# Side-chain choices in a minibinder for a Cupriavidus DUF4157 protein

The target is a DUF4157 domain-containing protein from Cupriavidus.

Target sequence: MKALRNPRCLLLESRWLVPRHFDGISLGPIVLLRPGVSAGLIAHELVHVRQFWRRPFTHGPRYLLSKAYRQACEVEAYRAQLEAAGRTPSRIANLARYLATKYRLDLDEETAARLLSAVSADDSPP

Starting binder sequence: MEFNFMGIEFPSRKEAMEYFKRVLKEALKNAGDDLSKEISKLMKKVAKAKSEEEFLEIIEAYFGS

Structure prediction before any mutation:
């Protein structure tokens, strides 16, 4: 089992701990990854670790109980994934479909694509 | 037949509980000092759970995602 660690995060690479049908999953500060996952997926999951530490006592309940919070969390993570992987039209469309369908968000694909198309790379000072 | 917990399909609550026990044990083995303290704290809390249902409620409240 391969592990990557820092003071507030643990990445575990394992074929055995990642649930079926997942390539990676974040559980608070712990990230479980299948061997060979892309840098984009890793970037996505690390955003969830940062979200956990922003609200270590309430991130979980907020994510489970608030569609708005969950949507914001996943949009942030997918934007980081696109930044790391490249913002191609086909990748945006694919991830927008995933965002609209996997998270119980009352969000259509067109709106999801617009949310993911927004460029976050201009986080540089105005 | 199937039990969905945090988006993961398990055969039962028992298998879900056992999965998260394995995750926490492996995480504790591999974590640095600061995170090991957090994981140990969570493990002590779930060790006091009186049922599989209570165990999984603690897990869900802590991780959420």

All structures and outcomes here are computed predictions, and none has been tested at the bench.

## Along the binder's helices

With valine in place of Ala27 in the binder's first helix, predicted binding is worse than that of the starting sequence. Alanine rests against target Ile30, and valine adds target Leu10, but binder Glu26 loses target Met1 and binder Phe63 loses target Gly28. The branched side chain may be too bulky here, and Ala27 stays.

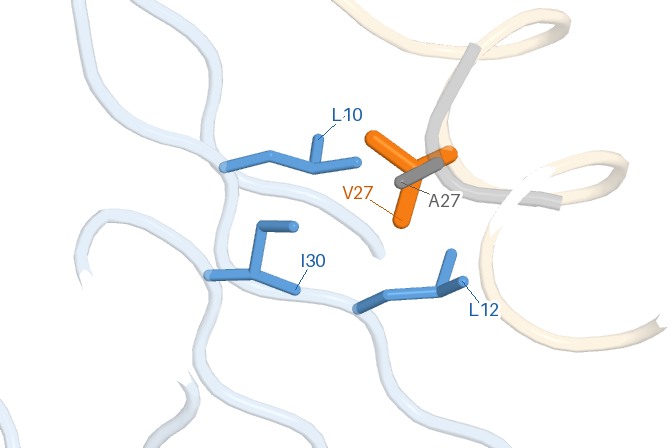
Valine (orange) in place of Ala27 (gray), with target Leu10, Leu12 and Ile30 in blue. The close-ups each come from a single predicted structure, whose polar contacts are dashed; a bond that most other predictions lack is treated as absent in the text.

Once tryptophan goes in place of Tyr19, tyrosine in place of Glu38, lysine in place of Ala61 and asparagine in place of Ser65, the modelled interaction is strengthened. In the first helix, Trp19 keeps the hydrogen bond to the target's Leu17 backbone and the contact with Pro19, while trading packing against Leu17 for Leu27 and Leu32. In the second helix, Tyr38 lies against target Pro29 and Phe52, where glutamate only grazed Trp53. Binder Lys61 makes little contact, and Asn65 gives up a hydrogen bond to the target's Ser26 backbone. Better coverage of nonpolar surface is a plausible cause, though no single substitution can take the credit. This mutant becomes the parent sequence.

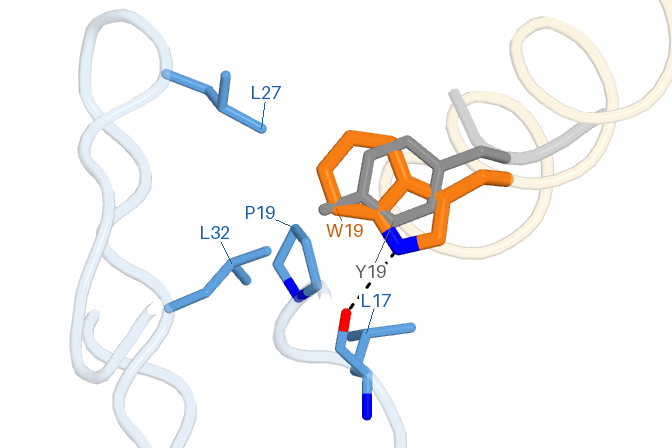
Tryptophan in place of Tyr19, with target Leu17, Pro19, Leu27 and Leu32.

With threonine in place of Asn30, glutamate in place of Tyr38 and serine in place of Asn65, the complex is predicted to form less readily. Thr30, in the first helix, keeps target Ala3 and the backbone hydrogen bond to Arg5 but loses Leu10 and Leu12. Glu38 gives up target Pro29 and Phe52, and Ser65 only skims the surface. Any of these losses could matter, and none of the substitutions is kept.

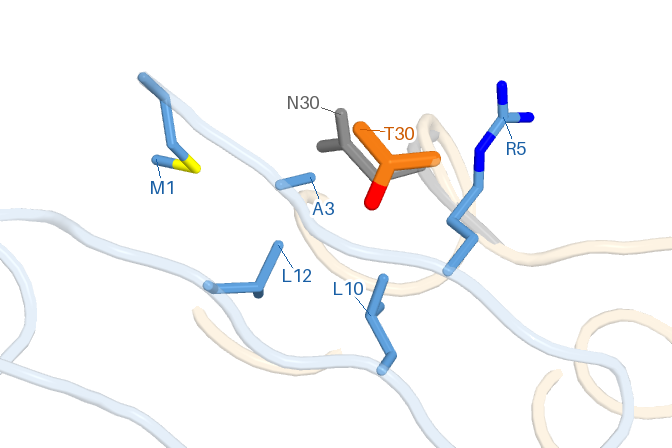
Threonine in place of Asn30, with target Met1, Ala3, Arg5, Leu10 and Leu12.

Alanine in place of Glu60, in the third helix, shifts predicted binding favorably and joins the parent sequence. Glutamate lay against target Leu64, while alanine merely brushes Gly60, Pro61 and Leu64, and binder Asn65 loses target Tyr63. Since contact decreases, the benefit may come from taking a charge off a nonpolar patch.

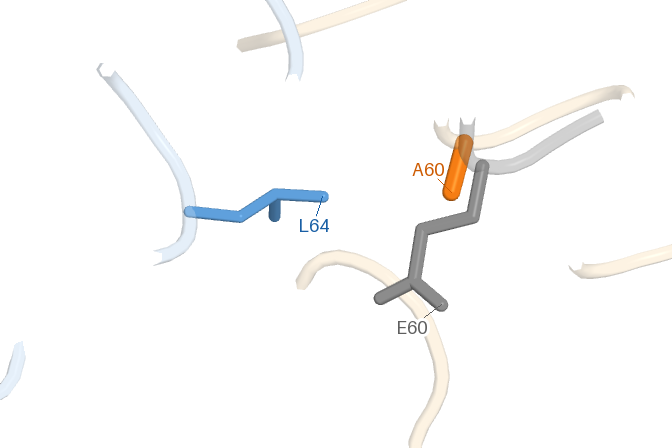
Alanine in place of Glu60, with target Leu64.

I'd call valine in place of Glu26 neutral for predicted binding. Both side chains reach from the first helix to target Met1 and Leu17, which suggests that the charge contributes little. The parent sequence keeps glutamate.

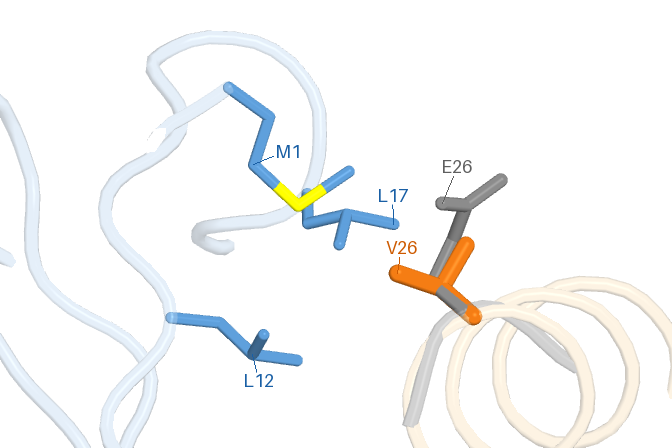
Valine in place of Glu26, with target Met1, Leu12 and Leu17.

## The first strand and second helix

With glutamate in place of Asn4, predicted binding is on par with that of the parent sequence. This first-strand position goes from a glancing contact with target Arg104 to a salt bridge. The cost of drawing both charges out of water may cancel their attraction. Asn4 stays.

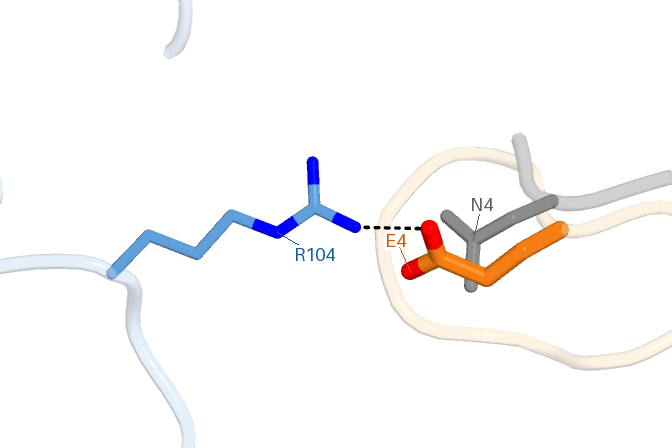
Glutamate in place of Asn4, with target Arg104.

Once alanine goes in place of Leu42, the computed interaction is strengthened. Neither residue makes lasting contact with the target from this second-helix position. However, binder Tyr38, Lys61 and Tyr62 all gain target Phe57, while binder Phe63 loses its packing against Gly28. I suspect the smaller side chain lets the helices settle differently. Ala42 is carried forward.

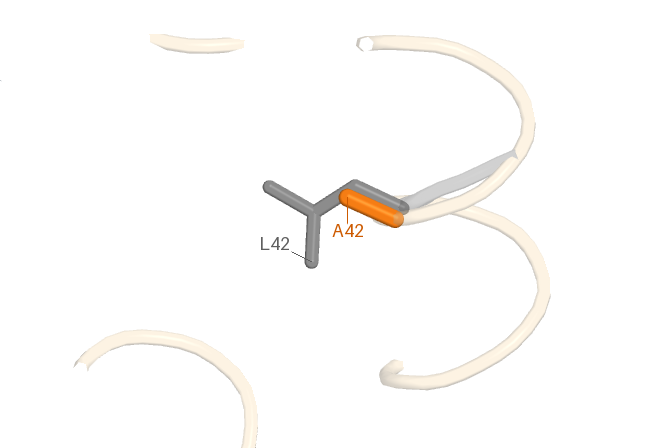
Alanine in place of Leu42, with no target residue near enough to draw.

## The target's strands and neighboring loops

With tyrosine in place of binder Phe63, the complex is expected to form less readily. Either ring, on the third helix, contacts target Leu27 and Ile30, and the backbone hydrogen bond with Gly28 persists. Tyrosine adds target Pro29, but binder Tyr38 and Lys61 lose target Phe57. Making room for the hydroxyl may disturb that cluster, and Phe63 is retained.

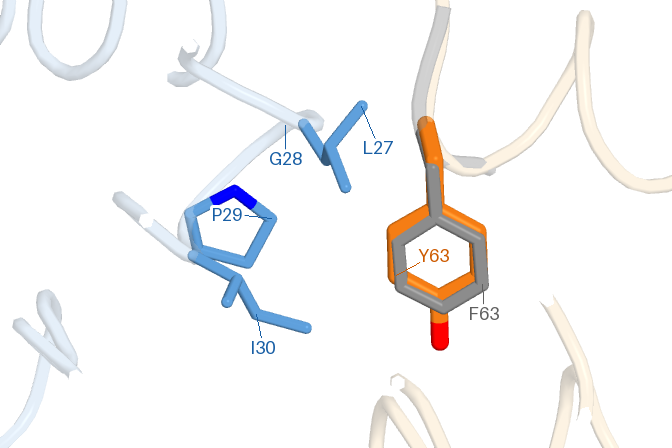
Tyrosine in place of Phe63, with target Leu27, Gly28, Pro29 and Ile30.

Serine in place of Trp19, tryptophan in place of both Glu26 and Asn30, and glutamate in place of Asn65 together shift predicted binding very unfavorably. In the parent sequence, the first three positions cover target residues including Leu10, Leu12, Leu17 and Leu27, and Asn65 now hydrogen bonds to target His48 and His59. The mutant cannot be placed reliably on the target, so there are no new contacts to interpret, and it is dropped.

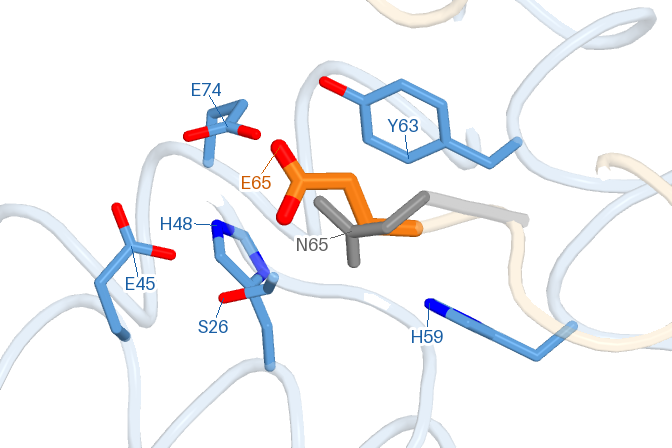
Glutamate in place of Asn65, with target Ser26, Glu45, His48, His59, Tyr63 and Glu74.

I'd call phenylalanine in place of Leu35 a loser for predicted binding. Leucine, in the second helix, fits against target Cys9, Leu10 and Pro29. The ring keeps these and adds Arg8, but binder Ala27 and Ile39 lose target Ile30, and binder Asn30 loses target Leu10. It seems to prop its neighbors off the surface, and Leu35 stays.

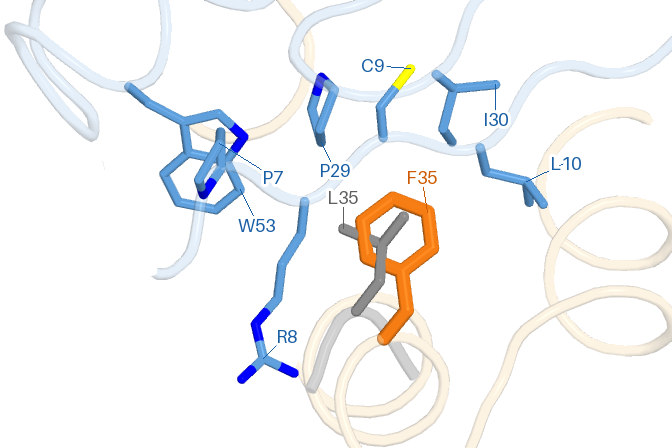
Phenylalanine in place of Leu35, with target Pro7, Arg8, Cys9, Leu10, Pro29, Ile30 and Trp53.

With glutamate in place of Asn30, computed binding matches that of the parent sequence. Glutamate preserves the packing against target Ala3, Leu10 and Leu12 and the backbone hydrogen bond to Arg5, which probably explains the tie. Binder Leu35 also picks up target Arg8. The substitution is not adopted from this mutant.

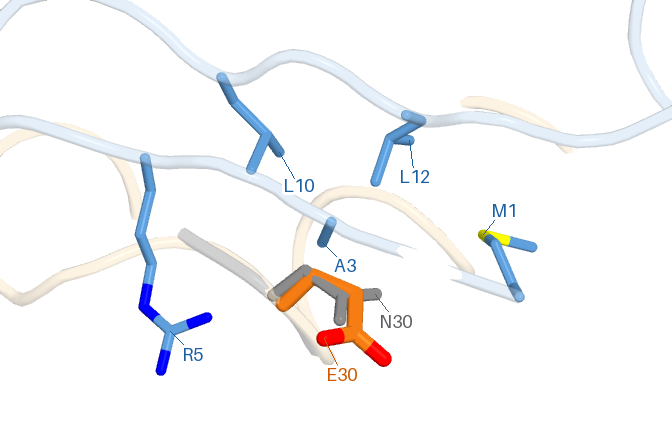
Glutamate in place of Asn30, with target Met1, Ala3, Arg5, Leu10 and Leu12.

Once histidine goes in place of Gly64 in the binder's tail, the modelled interaction is undermined. Glycine made only light contact, whereas histidine lies against target Gly60 and Leu64. Binder Phe63 gains target Pro29 and binder Tyr38 swaps target Phe57 for Trp53, while Asn65 loses its hydrogen bonds to target His48 and His59. The added side chain may displace the tail. Glycine is kept.

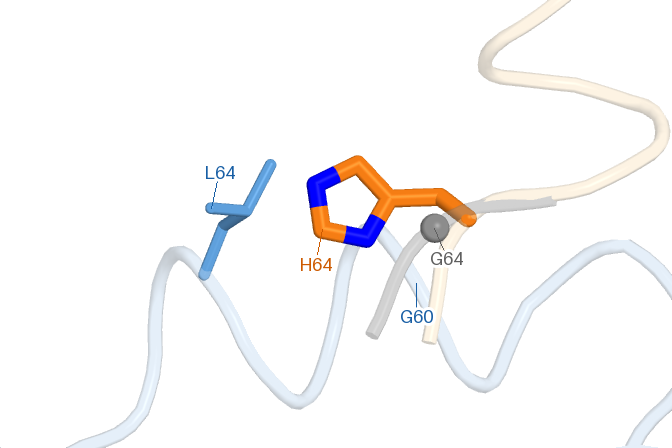
Histidine in place of Gly64, with target Gly60 and Leu64.

With tyrosine in place of Leu35 and leucine in place of both Ile39 and Tyr62, the complex is predicted to form far less readily. Tyr35 hydrogen bonds to the target backbone from Asn6 to Cys9 but leaves Leu10 and Pro29. Leu39 still meets target Ile30. Binder positions 38, 61 and 62 all lose target Phe57, and Phe63 loses its backbone bond with target Gly28. These losses apparently outweigh the gains, which include contacts with target Leu17 and Ser26. The parent sequence stands.

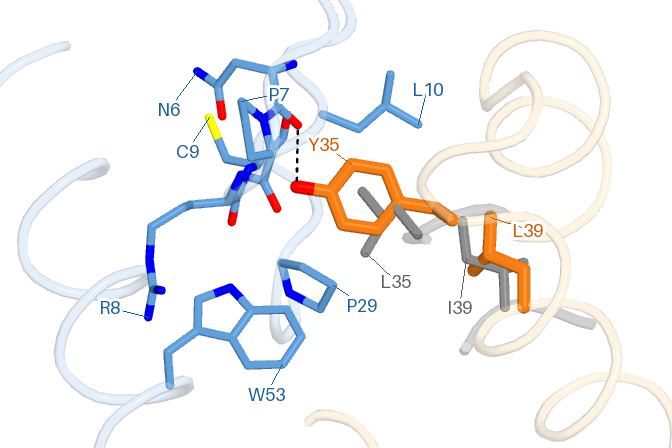
Tyrosine in place of Leu35 and leucine in place of Ile39, with target Asn6, Pro7, Arg8, Cys9, Leu10, Pro29 and Trp53.

Leucine in place of Trp19 shifts predicted binding unfavorably. Tryptophan spans target Pro19, Leu27 and Leu32 and hydrogen bonds to the Leu17 backbone. Leucine, shorter and without a side-chain donor, only grazes target Leu17 and Pro19. Binder Phe63 gains target Pro29, which evidently does not compensate, so Trp19 stays.

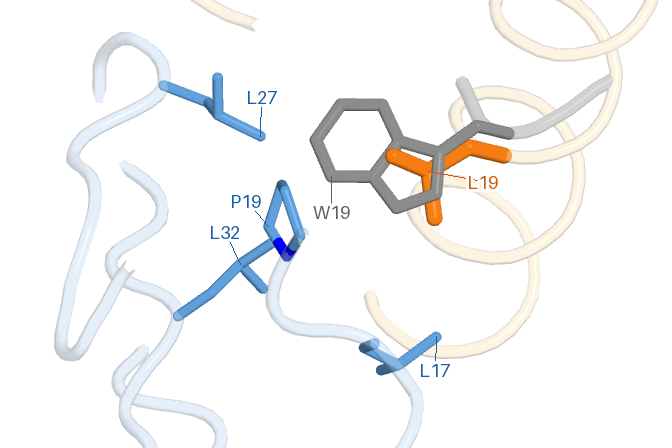
Leucine in place of Trp19, with target Leu17, Pro19, Leu27 and Leu32.

## The second helix and the tail

I'd call alanine in place of Lys48 neutral for predicted binding. Neither residue holds a contact with the target from this part of the second helix, although binder Tyr38 gains target Trp53. Lysine remains.

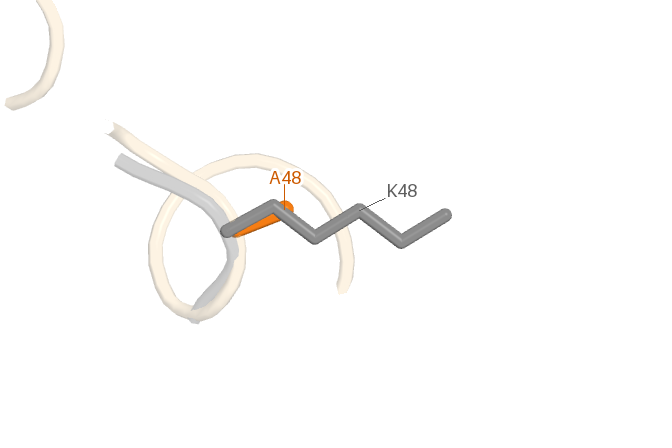
Alanine in place of Lys48, with no target residue near enough to draw.

With serine in place of Asn65, expected binding is level with that of the parent sequence. Serine keeps target Ser26 but loses the packing against His48 and the hydrogen bonds to His48 and His59. These bonds at the very end of the binder therefore seem to add little. The parent sequence keeps Asn65.

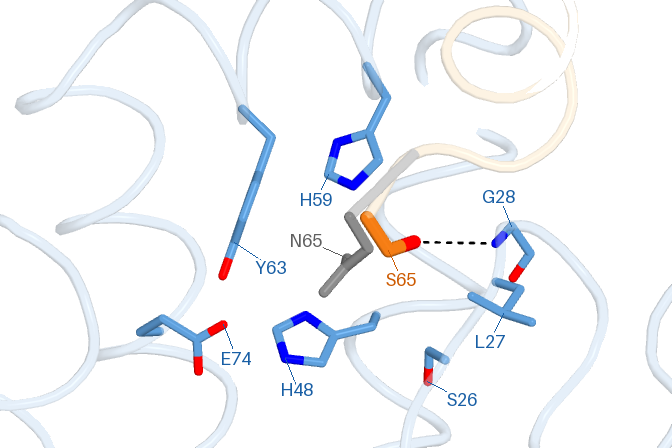
Serine in place of Asn65, with target Ser26, Leu27, Gly28, His48, His59, Tyr63 and Glu74.

## The second strand and first helix

Once threonine goes in place of Ile8, glutamate in place of Arg22, valine in place of Leu24 and histidine in place of Glu26, the predicted interaction is preserved. On the second strand, Thr8 holds target Pro19 and Phe22 but loses Ile25. Binder positions 22 and 24 are marginal before and after, and His26 keeps target Met1 and Leu17. Binder Met6 takes over target Leu27 from Phe20, while binder Tyr38 and Ala60 gain target Trp53 and Pro61, respectively. The gains and losses may balance, and nothing is carried forward.

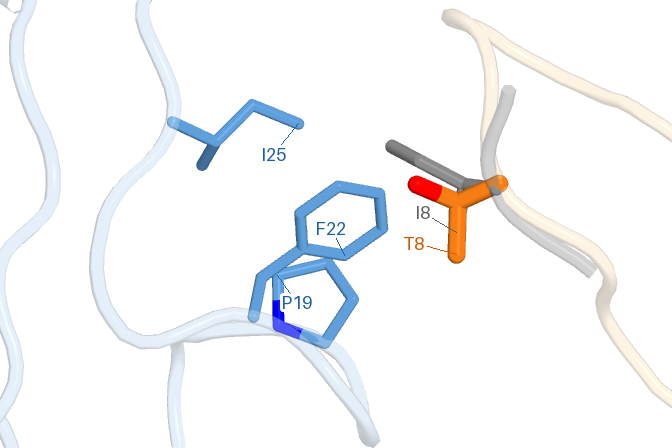
Threonine in place of Ile8, with target Pro19, Phe22 and Ile25.

With tyrosine in place of Phe20, histidine in place of Leu28 and glutamate in place of Asn30, the complex is predicted to form more readily, and all three are kept. Tyr20 meets target Leu27 as phenylalanine did, and binder position 28 stays off the interface. Glu30 loses target Ala3, retains Leu10, Leu12 and the backbone bond to Arg5, and adds a salt bridge with Arg5. Binder Tyr38 gains target Trp53. The salt bridge may help, but Glu30 alone was neutral and did not form it, so the gain appears to need at least one of its companions.

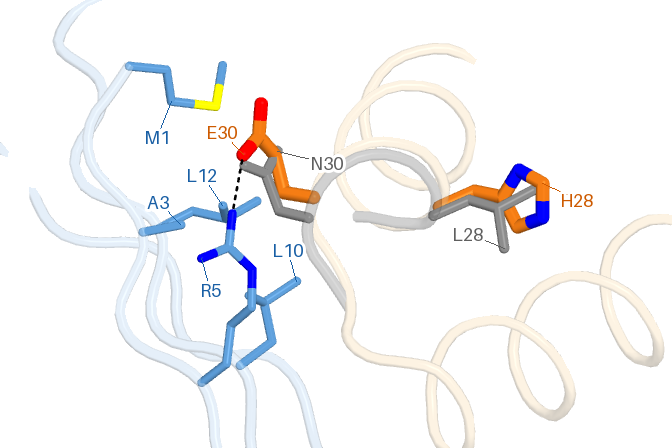
Glutamate in place of Asn30 and histidine in place of Leu28, with target Met1, Ala3, Arg5, Leu10 and Leu12.

## The whole interface

That last mutant is the best overall, with a confidently modelled interface and far better predicted binding than the start.

Final binder sequence: MEFNFMGIEFPSRKEAMEWYKRVLKEAHKEAGDDLSKYISKAMKKVAKAKSEEEFLEIIAKYFGN

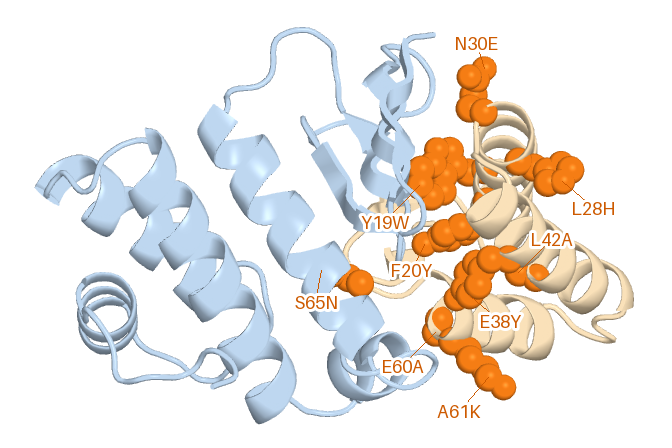
The final complex, with the target in pale blue, the binder in pale orange and side chains that differ from the start as orange spheres.

The predictions favor broad nonpolar coverage of this target. Binder position 19 suits a large aromatic that can donate a hydrogen bond to the target's Leu17 backbone. Binder Tyr38, Lys61 and Tyr62 gather around target Phe57, a cluster disturbed in several poorer mutants. Binder position 30 accepts asparagine or glutamate against target Leu10 and Leu12, and alanine is favored over the original residues at binder positions 42 and 60.

Around target Leu10 and the stretch from Leu27 to Ile30, the predictions favor the close fit of binder Ala27, Leu35 and Phe63. They argue against adding bulk at those positions or at binder Gly64, where each larger side chain gains contacts of its own while other residues lose theirs. They also give no reason to trade that packing for extra hydrogen bonds or salt bridges at the edge of the interface.